# A Two-Helix Minibinder on an MmcQ/YjbR Family Protein, Residue by Residue

Target, an MmcQ/YjbR family DNA-binding protein from Actinomycetota: MRARELRALCLEFNAAVEEFPFGPETSVFKVLGKMFALSALDGTPLTVNLKCDPDDAIRLREEHPAIAPGYHMNKRHWNTVTVGELPDRMVRELVEDSYDLVVAGLPRAERLRLDRG

Starting minibinder: MTEEQRAALVAALQPGYDNFEEQGELDLGDIASFFFDLLRRRGYSRAEAREVVRAVIAEGRRRQ

Folding the sequences together gives this model.
């Protein structure tokens, strides 16, 4: 998966927006103000920081060299994924899981707004 | 780096600090190391990056 495809994937989710709080080199993808993906899309290798269930994160890191503890992120809840070293389907599932976790942590009123729409 | 340049850079990075604070999941060590890496990739020396990081965090905490 290339950077353009990763960006497009992140933006497919309901209410997803791209922001640049650190400047244009770092994309932050948010749903209703909460970050679910962070990537320097011009980076080599291409990586993305994704939220992950802590127990799943431990298992995924053991099984996949491409998945490491979140680089400069909360390592209990975030992974750094080297995108080119995984199947595209697996990258899509990891991004979707991150989005879903962030949505589950939103205030109930905001979650219900996403569900209705 | 001049003092004026450093102050401008510190101000420009406050939205990034606010992004991490709003998220509420990162400690100051994580935030500091993220900014250090970002500044090093932009070509600042280690000494320059360290000084800017300290100032970004100090200013961000004052504003909170």
């Amino acid at each position: 998966m290339r950077a353009r495809e990763l960006r497009a994937l992140c933006l497919e989710f309901n209410a997803a927006v791209e922001e640049f709080p650190f400047g244009p080199e770092t994309s932050v993808f948010k749903v209703l103000g909460k970050m679910f993906a962070l990537s320097a899309l011009d980076g080599t290798p291409l990586t993305v920081n994704l939220k992950c269930d802590p127990d799943d994160a431990i298992r995924l890191r053991e099984e996949h060299p491409a998945i490491a503890p979140g680089y400069h992120m909360n390592k209990r809840h975030w992974n750094t994924v080297t995108v080119g070293e995984l199947p595209d389907r697996m990258v899509r599932e990891l991004v979707e899981d991150s989005y879903d976790l962030v949505v589950a942590g939103l205030p109930r009123a905001e979650r219900l707004r996403l569900d209705r729409g | 780096m001049t003092e004026e340049q450093r102050a401008a850079l510190v101000a420009a990075l406050q939205p990034g600090y606010d992004n991490f604070e709003e998220q509420g999941e990162l400690d100051l060590g994580d935030i500091a190391s993220f900014f250090f890496d970002l500044l090093r990739r932009r070509g600042y020396s280690r000494a320059e990056a360290r000084e800017v990081v300290r100032a970004v965090i100090a200013e961000g905490r004052r504003r909170q």

Both the structures and the effect of each sequence change are computed, the latter inferred from how a structure prediction model rates the interface; nothing here is measured.

## The end of helix 1 and the loop after it

The first mutant carries Gln23→Glu. Gln23 sits on binder helix 1, where its side chain packs against target Met35 and hydrogen-bonds to that residue's backbone. Our calculations indicate that Gln23→Glu disfavors complex formation with the target, so the starting design remains the working design. Glu23 keeps both contacts, and binder Leu26 even picks up target Asn74. The contacts therefore don't explain the loss; the added negative charge is the obvious difference, but its role is unclear.

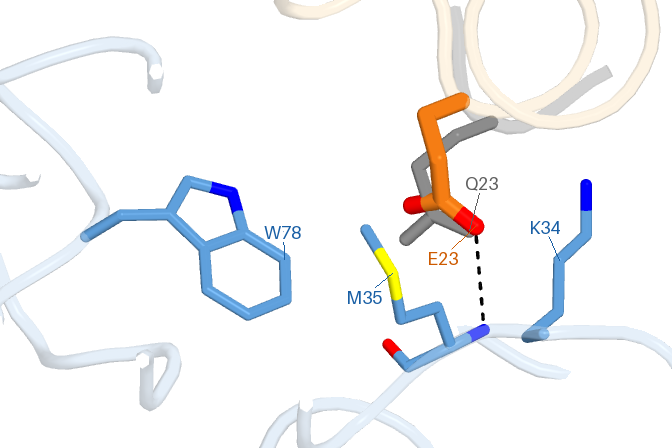
Gln23→Glu in close-up, with the old side chain in gray, the new one in orange and target Lys34, Met35 and Trp78 in blue. Only one of the repeated predictions is pictured each time, with dashes for its possible hydrogen bonds; the text follows the consensus of the predictions, so the two can differ.

Next comes Leu26→Asn, in the loop between the helices. Leu26 packs on target Met73 and makes no polar contact. Leu26→Asn, within the binding region of the binder, is predicted to favor binding to the target, and it becomes part of the working design. Asn26 still packs on Met73, and its side chain adds a hydrogen bond to the backbone of target Asn74. A polar side chain probably suits this spot because it can pair with exposed backbone while keeping the older contact.

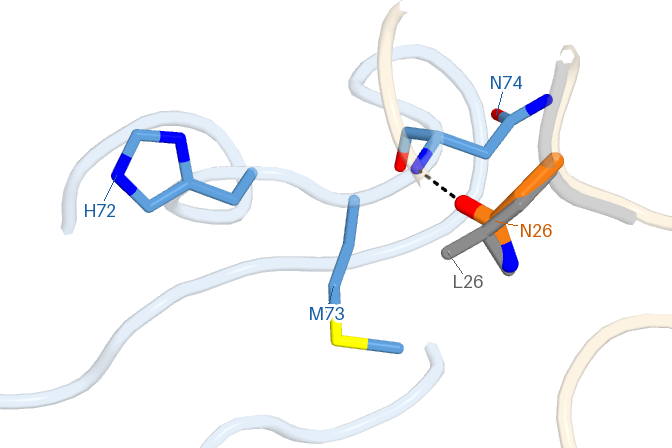
Leu26→Asn in close-up, with target His72, Met73 and Asn74.

The following mutant combines Gly16→His + Asn26→Met. Gly16, on helix 1, pairs backbone to backbone with target Pro21; Asn26 makes the contacts just described. Following this double mutation, predicted binding to the target is greatly reduced, and the working design is kept. His16 now reaches the Pro21 backbone through its side chain and packs on target Phe22 and Gly23, while Met26 covers target Phe22, Met35 and Met73 but gives up the Asn74 hydrogen bond. Nearby, binder Asn19 loses target Lys30 and Glu22 loses its backbone bond to target Lys34. The bulk of histidine in place of glycine may shift helix 1, though the two mutations can't be separated.

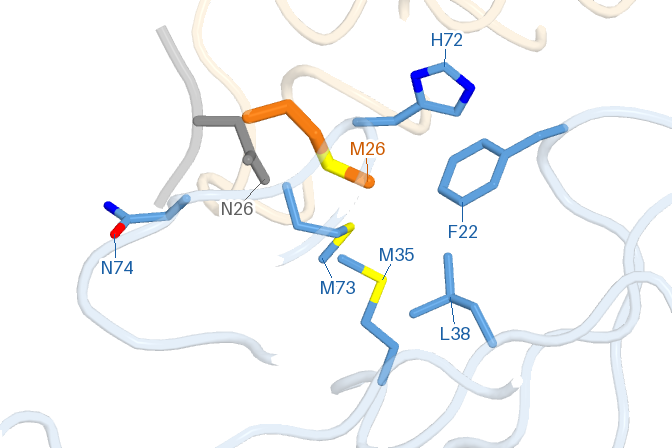
Asn26→Met in close-up, with target Phe22, Met35, Leu38, His72, Met73 and Asn74.

## Between target Phe22 and Met35

Gln23→Tyr + Phe34→Gly changes both helices. Gln23 holds target Met35 as before; Phe34, on helix 2, packs on target Phe22, Leu38 and His72. As for this pair on this binder, the model has it binding the target far more loosely, and neither mutation is adopted. The mutant's placement is too uncertain to assign new contacts. Glycine has no side chain to replace the aromatic ring, which may account for part of the loss, but tyrosine's share is unknown.

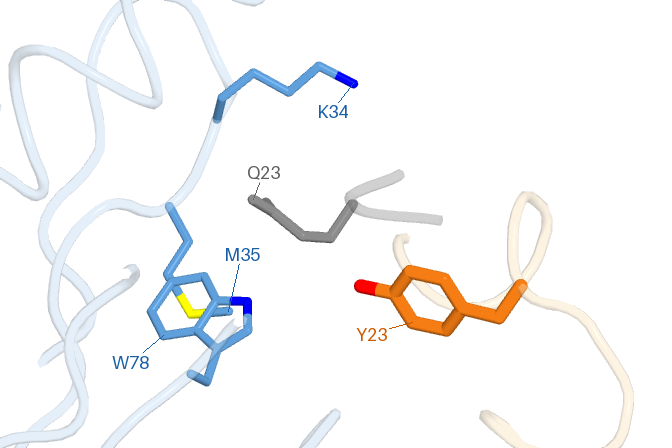
Gln23→Tyr in close-up, laid onto the earlier design's pose, with target Lys34, Met35 and Trp78.

The next mutant is Glu22→Ser + Leu38→Lys. Glu22 uses its backbone to hydrogen-bond target Lys34, and binder Leu38, on helix 2, packs on target Phe22. Per the model, binding relative to the working design moves sharply downward, and the design is left unchanged. Ser22 retains the backbone bond, whereas Lys38 leaves Phe22 and instead packs on and hydrogen-bonds target Thr26. Swapping a greasy side chain for a charged one beside an aromatic residue is a likely contributor, though the serine was never tried without it.

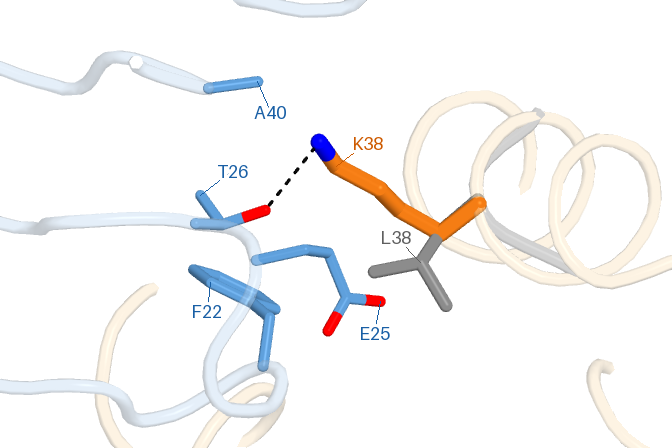
Leu38→Lys in close-up, with target Phe22, Glu25, Thr26 and Ala40.

Asn19→His + Gln23→Asn alters two neighbors on helix 1. Asn19 packs on target Pro21 and Phe22 and hydrogen-bonds Lys30; Gln23 engages Met35. Here is the computed call: binding is well down, and the working design stands. His19 spreads over target Pro21, Phe22, Val28 and Met35 but drops Lys30. Asn23, one carbon shorter than glutamine, makes only marginal contact with Met35, and binder Asn26 slips off Met73. More packing at position 19 evidently doesn't compensate, and the blame can't be divided.

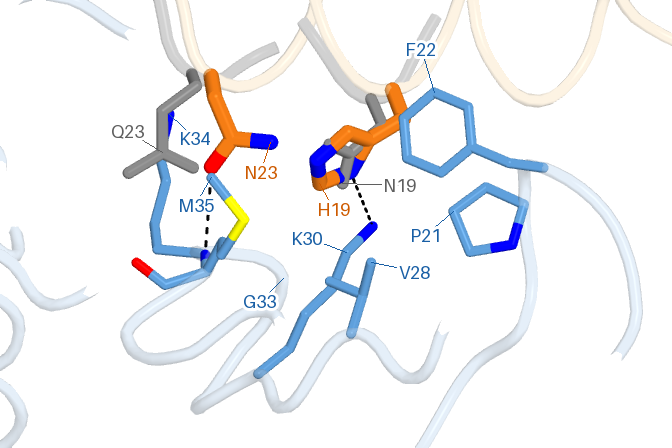
Asn19→His + Gln23→Asn in close-up, with target Pro21, Phe22, Val28, Lys30, Gly33, Lys34 and Met35.

## Facing the target's His72–Asn74 loop

Phe20→Tyr adds a single hydroxyl to a helix 1 residue that packs on target Phe22. Our calculations indicate that it strongly disfavors complex formation with the target, so Phe20 is retained. Tyr20 actually gains contacts: it packs on both Phe22 and Met73, and its side chain hydrogen-bonds the backbone of target His72. Meanwhile binder Gln23 loses its hydrogen bond to Met35. Perhaps the polar hydroxyl fits poorly in a largely nonpolar setting, at a cost the new bond doesn't repay.

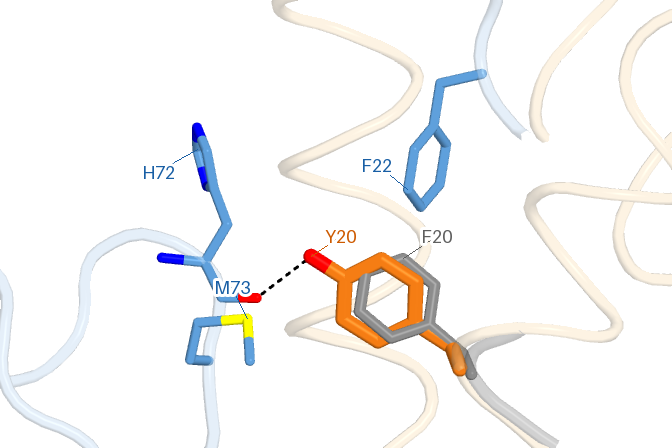
Phe20→Tyr in close-up, with target Phe22, His72 and Met73.

Now Glu25→Lys + Phe34→Asp. In the loop, Glu25 forms a salt bridge with target Lys51, a hydrogen bond with Trp78 and a backbone hydrogen bond to Asn74; Phe34 packs on target Phe22, Leu38 and His72. This pair, within the binding region of the binder, is predicted to disfavor binding strongly, and it is set aside. No reliable placement emerges for either new side chain. Both swaps look unfavorable on charge, with a lysine facing Lys51 and an aspartate replacing an aromatic ring, but their effects remain entangled.

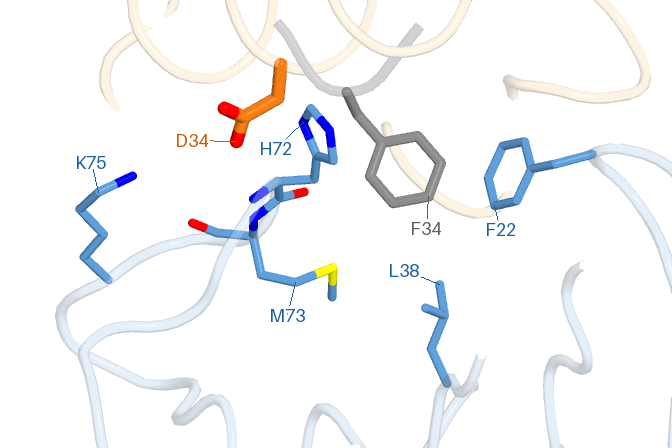
Phe34→Asp in close-up, with target Phe22, Leu38, His72, Met73 and Lys75.

Asp30→Gln lies on helix 2, where Asp30 packs on target Met73. Following the mutation, predicted binding to the target is essentially unaltered, and the working design keeps Asp30. Gln30 still packs on Met73 and adds a side-chain hydrogen bond to its backbone, and binder Asp37 gains one to target Tyr71. Against that, Asn26 loses its packing on Met73, which may offset the gains.

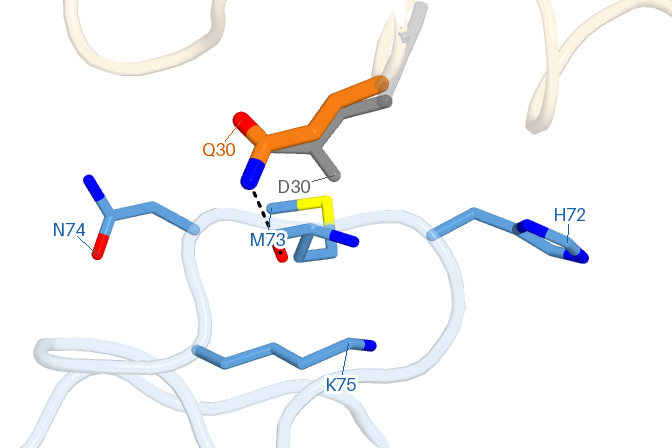
Asp30→Gln in close-up, with target His72, Met73, Asn74 and Lys75.

## Around target Pro21 and Phe22

Phe34→Ile + Phe35→Trp remodels adjacent aromatic residues on helix 2. Phe34 touches target Phe22, Leu38 and His72, while Phe35 packs on Phe22 alone. As for this double mutant, it is modelled as binding the target much more loosely, and both phenylalanines stay. The new side chains can't be placed with any certainty. Isoleucine is nonpolar but lacks an aromatic ring and tryptophan is larger than phenylalanine; either change could matter.

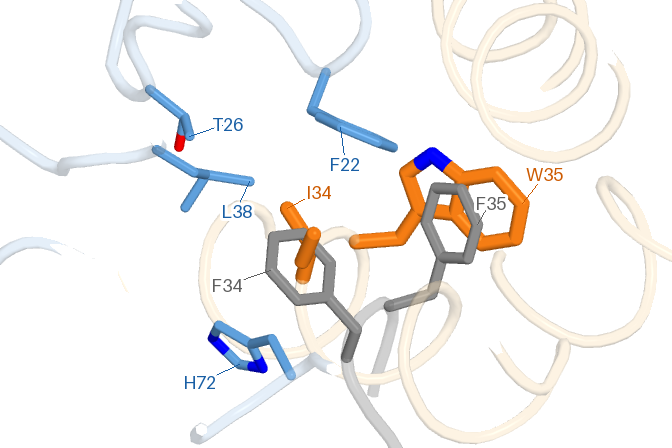
Phe34→Ile + Phe35→Trp in close-up, with target Phe22, Thr26, Leu38 and His72.

Asn19→Asp then revisits the helix 1 residue that packs on target Pro21 and Phe22 and hydrogen-bonds Lys30. Per the model, binding relative to the working design moves downward, and Asn19 remains. Asp19 forms a salt bridge with Lys30 and still packs on Pro21, but it loses Phe22 and lies close to target Glu19. Repulsion between the two acids plausibly cancels the benefit of the salt bridge.

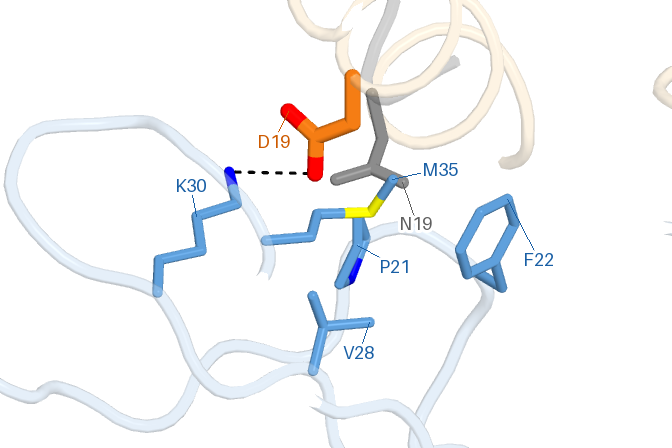
Asn19→Asp in close-up, with target Pro21, Phe22, Val28, Lys30 and Met35.

Leu38→Pro replaces the helix 2 leucine that packs on target Phe22. Here is the predicted call: binding is far down, and Leu38 is retained. The model gives no dependable position for Pro38. Proline tends to break helices, so the damage probably extends beyond one lost side chain.

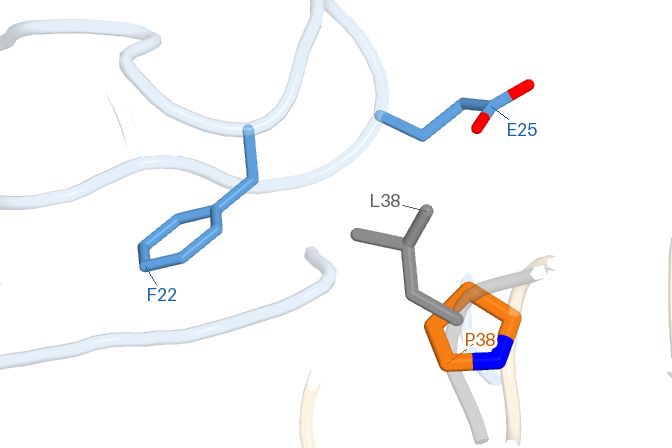
Leu38→Pro in close-up, with target Phe22 and Glu25.

## Across both helices

Glu21→Lys + Asp30→Leu pairs a helix 1 residue that has no steady target contact with the helix 2 residue on Met73. Our calculations indicate that the pair favors complex formation with the target, and both mutations enter the working design. Lys21 still touches nothing steadily, while Leu30 packs on target His72, Met73 and Asn74. Binder Glu22 gains a salt bridge with Lys30, and Gln23 adds a hydrogen bond to the Gly33 backbone and packing on Lys34. In exchange, Glu25 loses its contacts with Lys51, Asn74 and Trp78. Leucine's broader nonpolar contact is a reasonable explanation, but Lys21 isn't tested apart from it.

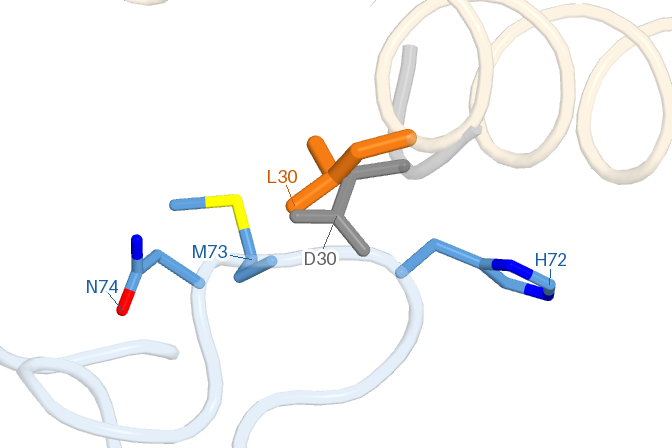
Asp30→Leu in close-up, with target His72, Met73 and Asn74.

Gln23→Tyr + Leu38→Met is built on this updated design. Gln23 now hydrogen-bonds the backbones of target Gly33 and Met35 and packs on Lys34 and Met35; binder Leu38 packs on Phe22. This pair, within the binding region of the binder, is predicted to disfavor binding strongly, and neither change is taken up. Tyr23 packs on target Met35 and Met73 without the hydrogen bonds, while Met38 still covers Phe22. Tyrosine's size may be the difficulty, though methionine isn't cleared.

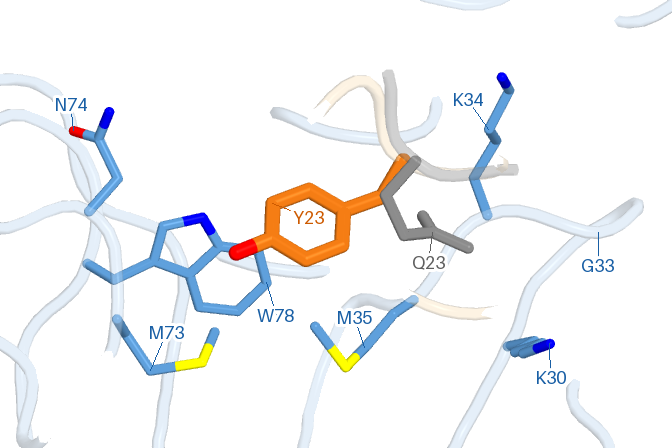
Gln23→Tyr in close-up, with target Lys30, Gly33, Lys34, Met35, Met73, Asn74 and Trp78.

Glu22→Arg + Gln23→Leu affects the same stretch. Glu22 has its salt bridge with target Lys30 and its backbone bond to Lys34; Gln23 is as above. Following the double mutation, predicted binding to the target is greatly reduced, and the working design holds. Neither new side chain can be placed confidently. Arginine would face lysines where glutamate paired with one, a probable but unisolated cause.

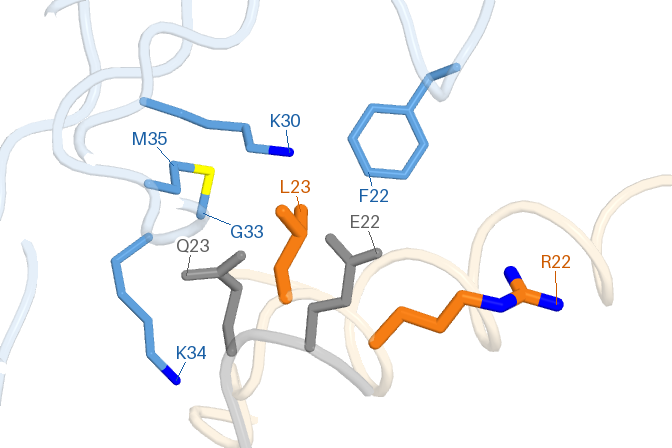
Gln23→Leu + Glu22→Arg in close-up, with target Phe22, Lys30, Gly33, Lys34 and Met35.

Gln23→Ala trims the same glutamine to a methyl group. As for this mutation on this binder, the model has it binding the target about as well as the working design, which keeps Gln23. Ala23 only grazes Met35 and forms none of the hydrogen bonds, while Glu25 gains one to target Asn74. Gln23's own contacts may thus contribute little overall.

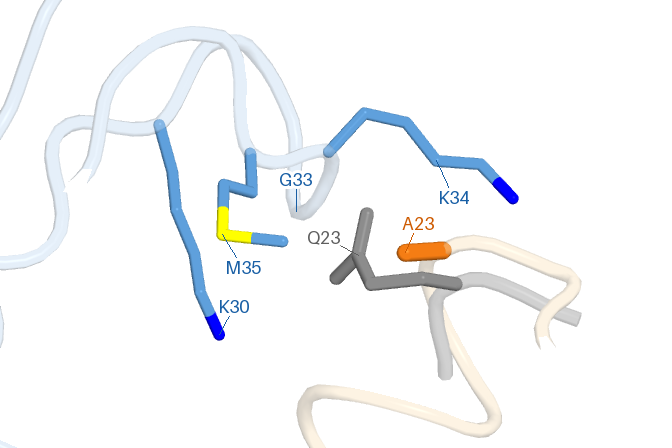
Gln23→Ala in close-up, with target Lys30, Gly33, Lys34 and Met35.

Phe20→Tyr appears again, now with Asn26, Lys21 and Leu30 in place; Phe20 still packs on target Phe22. Per the model, binding relative to the working design moves sharply downward, and Phe20 stays. Tyr20 again packs on Phe22 and hydrogen-bonds the His72 backbone, but binder Phe34 loses target Leu38 and Asp37 loses its packing on Tyr71. The hydroxyl's polarity again seems a poor match.

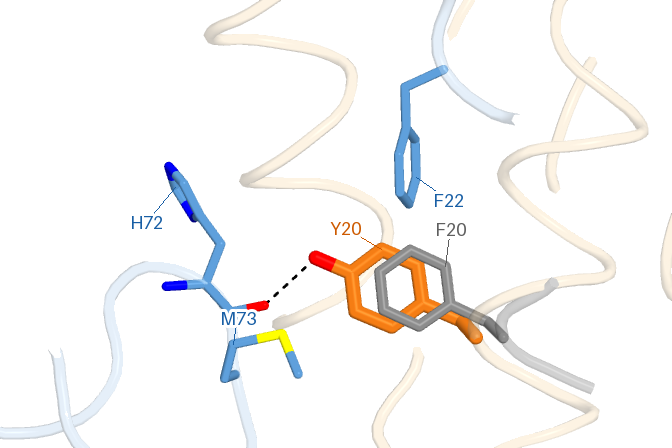
Phe20→Tyr in close-up on the updated design, with target Phe22, His72 and Met73.

## What this target wants from a binder

The best design carries Leu26→Asn, Glu21→Lys and Asp30→Leu, and is predicted to bind far better than the start.

Final minibinder: MTEEQRAALVAALQPGYDNFKEQGENDLGLIASFFFDLLRRRGYSRAEAREVVRAVIAEGRRRQ

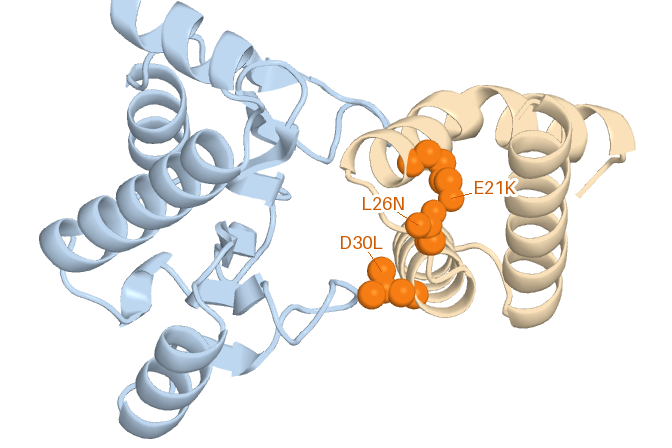
The whole final complex, with the target in pale blue, the binder in pale orange and the side chains that differ from the start as orange spheres.

The predictions favor a nonpolar surface around target Phe22, built from binder Phe20, Phe34, Phe35 and Leu38. Position 20 wants phenylalanine without a hydroxyl. Position 38 does not accept proline; lysine also fares badly there, but only alongside another change. Glycine, aspartate and isoleucine at 34 all appear in failing pairs, which suggests, without proving, a need for the aromatic ring.

On helix 1, Asn19 is worth keeping: it combines packing with a hydrogen bond to target Lys30, and aspartate does worse. Glycine at 16 keeps the backbone close to Pro21, although histidine is tested only in a pair. Position 23 tolerates alanine but not glutamate, and its larger replacements occur only in failing pairs. Near the target's lysines, an acid at 22 looks sensible and arginine doubtful.

Facing His72–Asn74, leucine at 30 is favored, with credit shared with Lys21. Asparagine at 26 improves on leucine when introduced alone, though its contacts are no longer steady in the final model. Ser33, Asp37 and Arg42 supply polar contacts to target His72, Tyr71 and Glu25, and remain untested.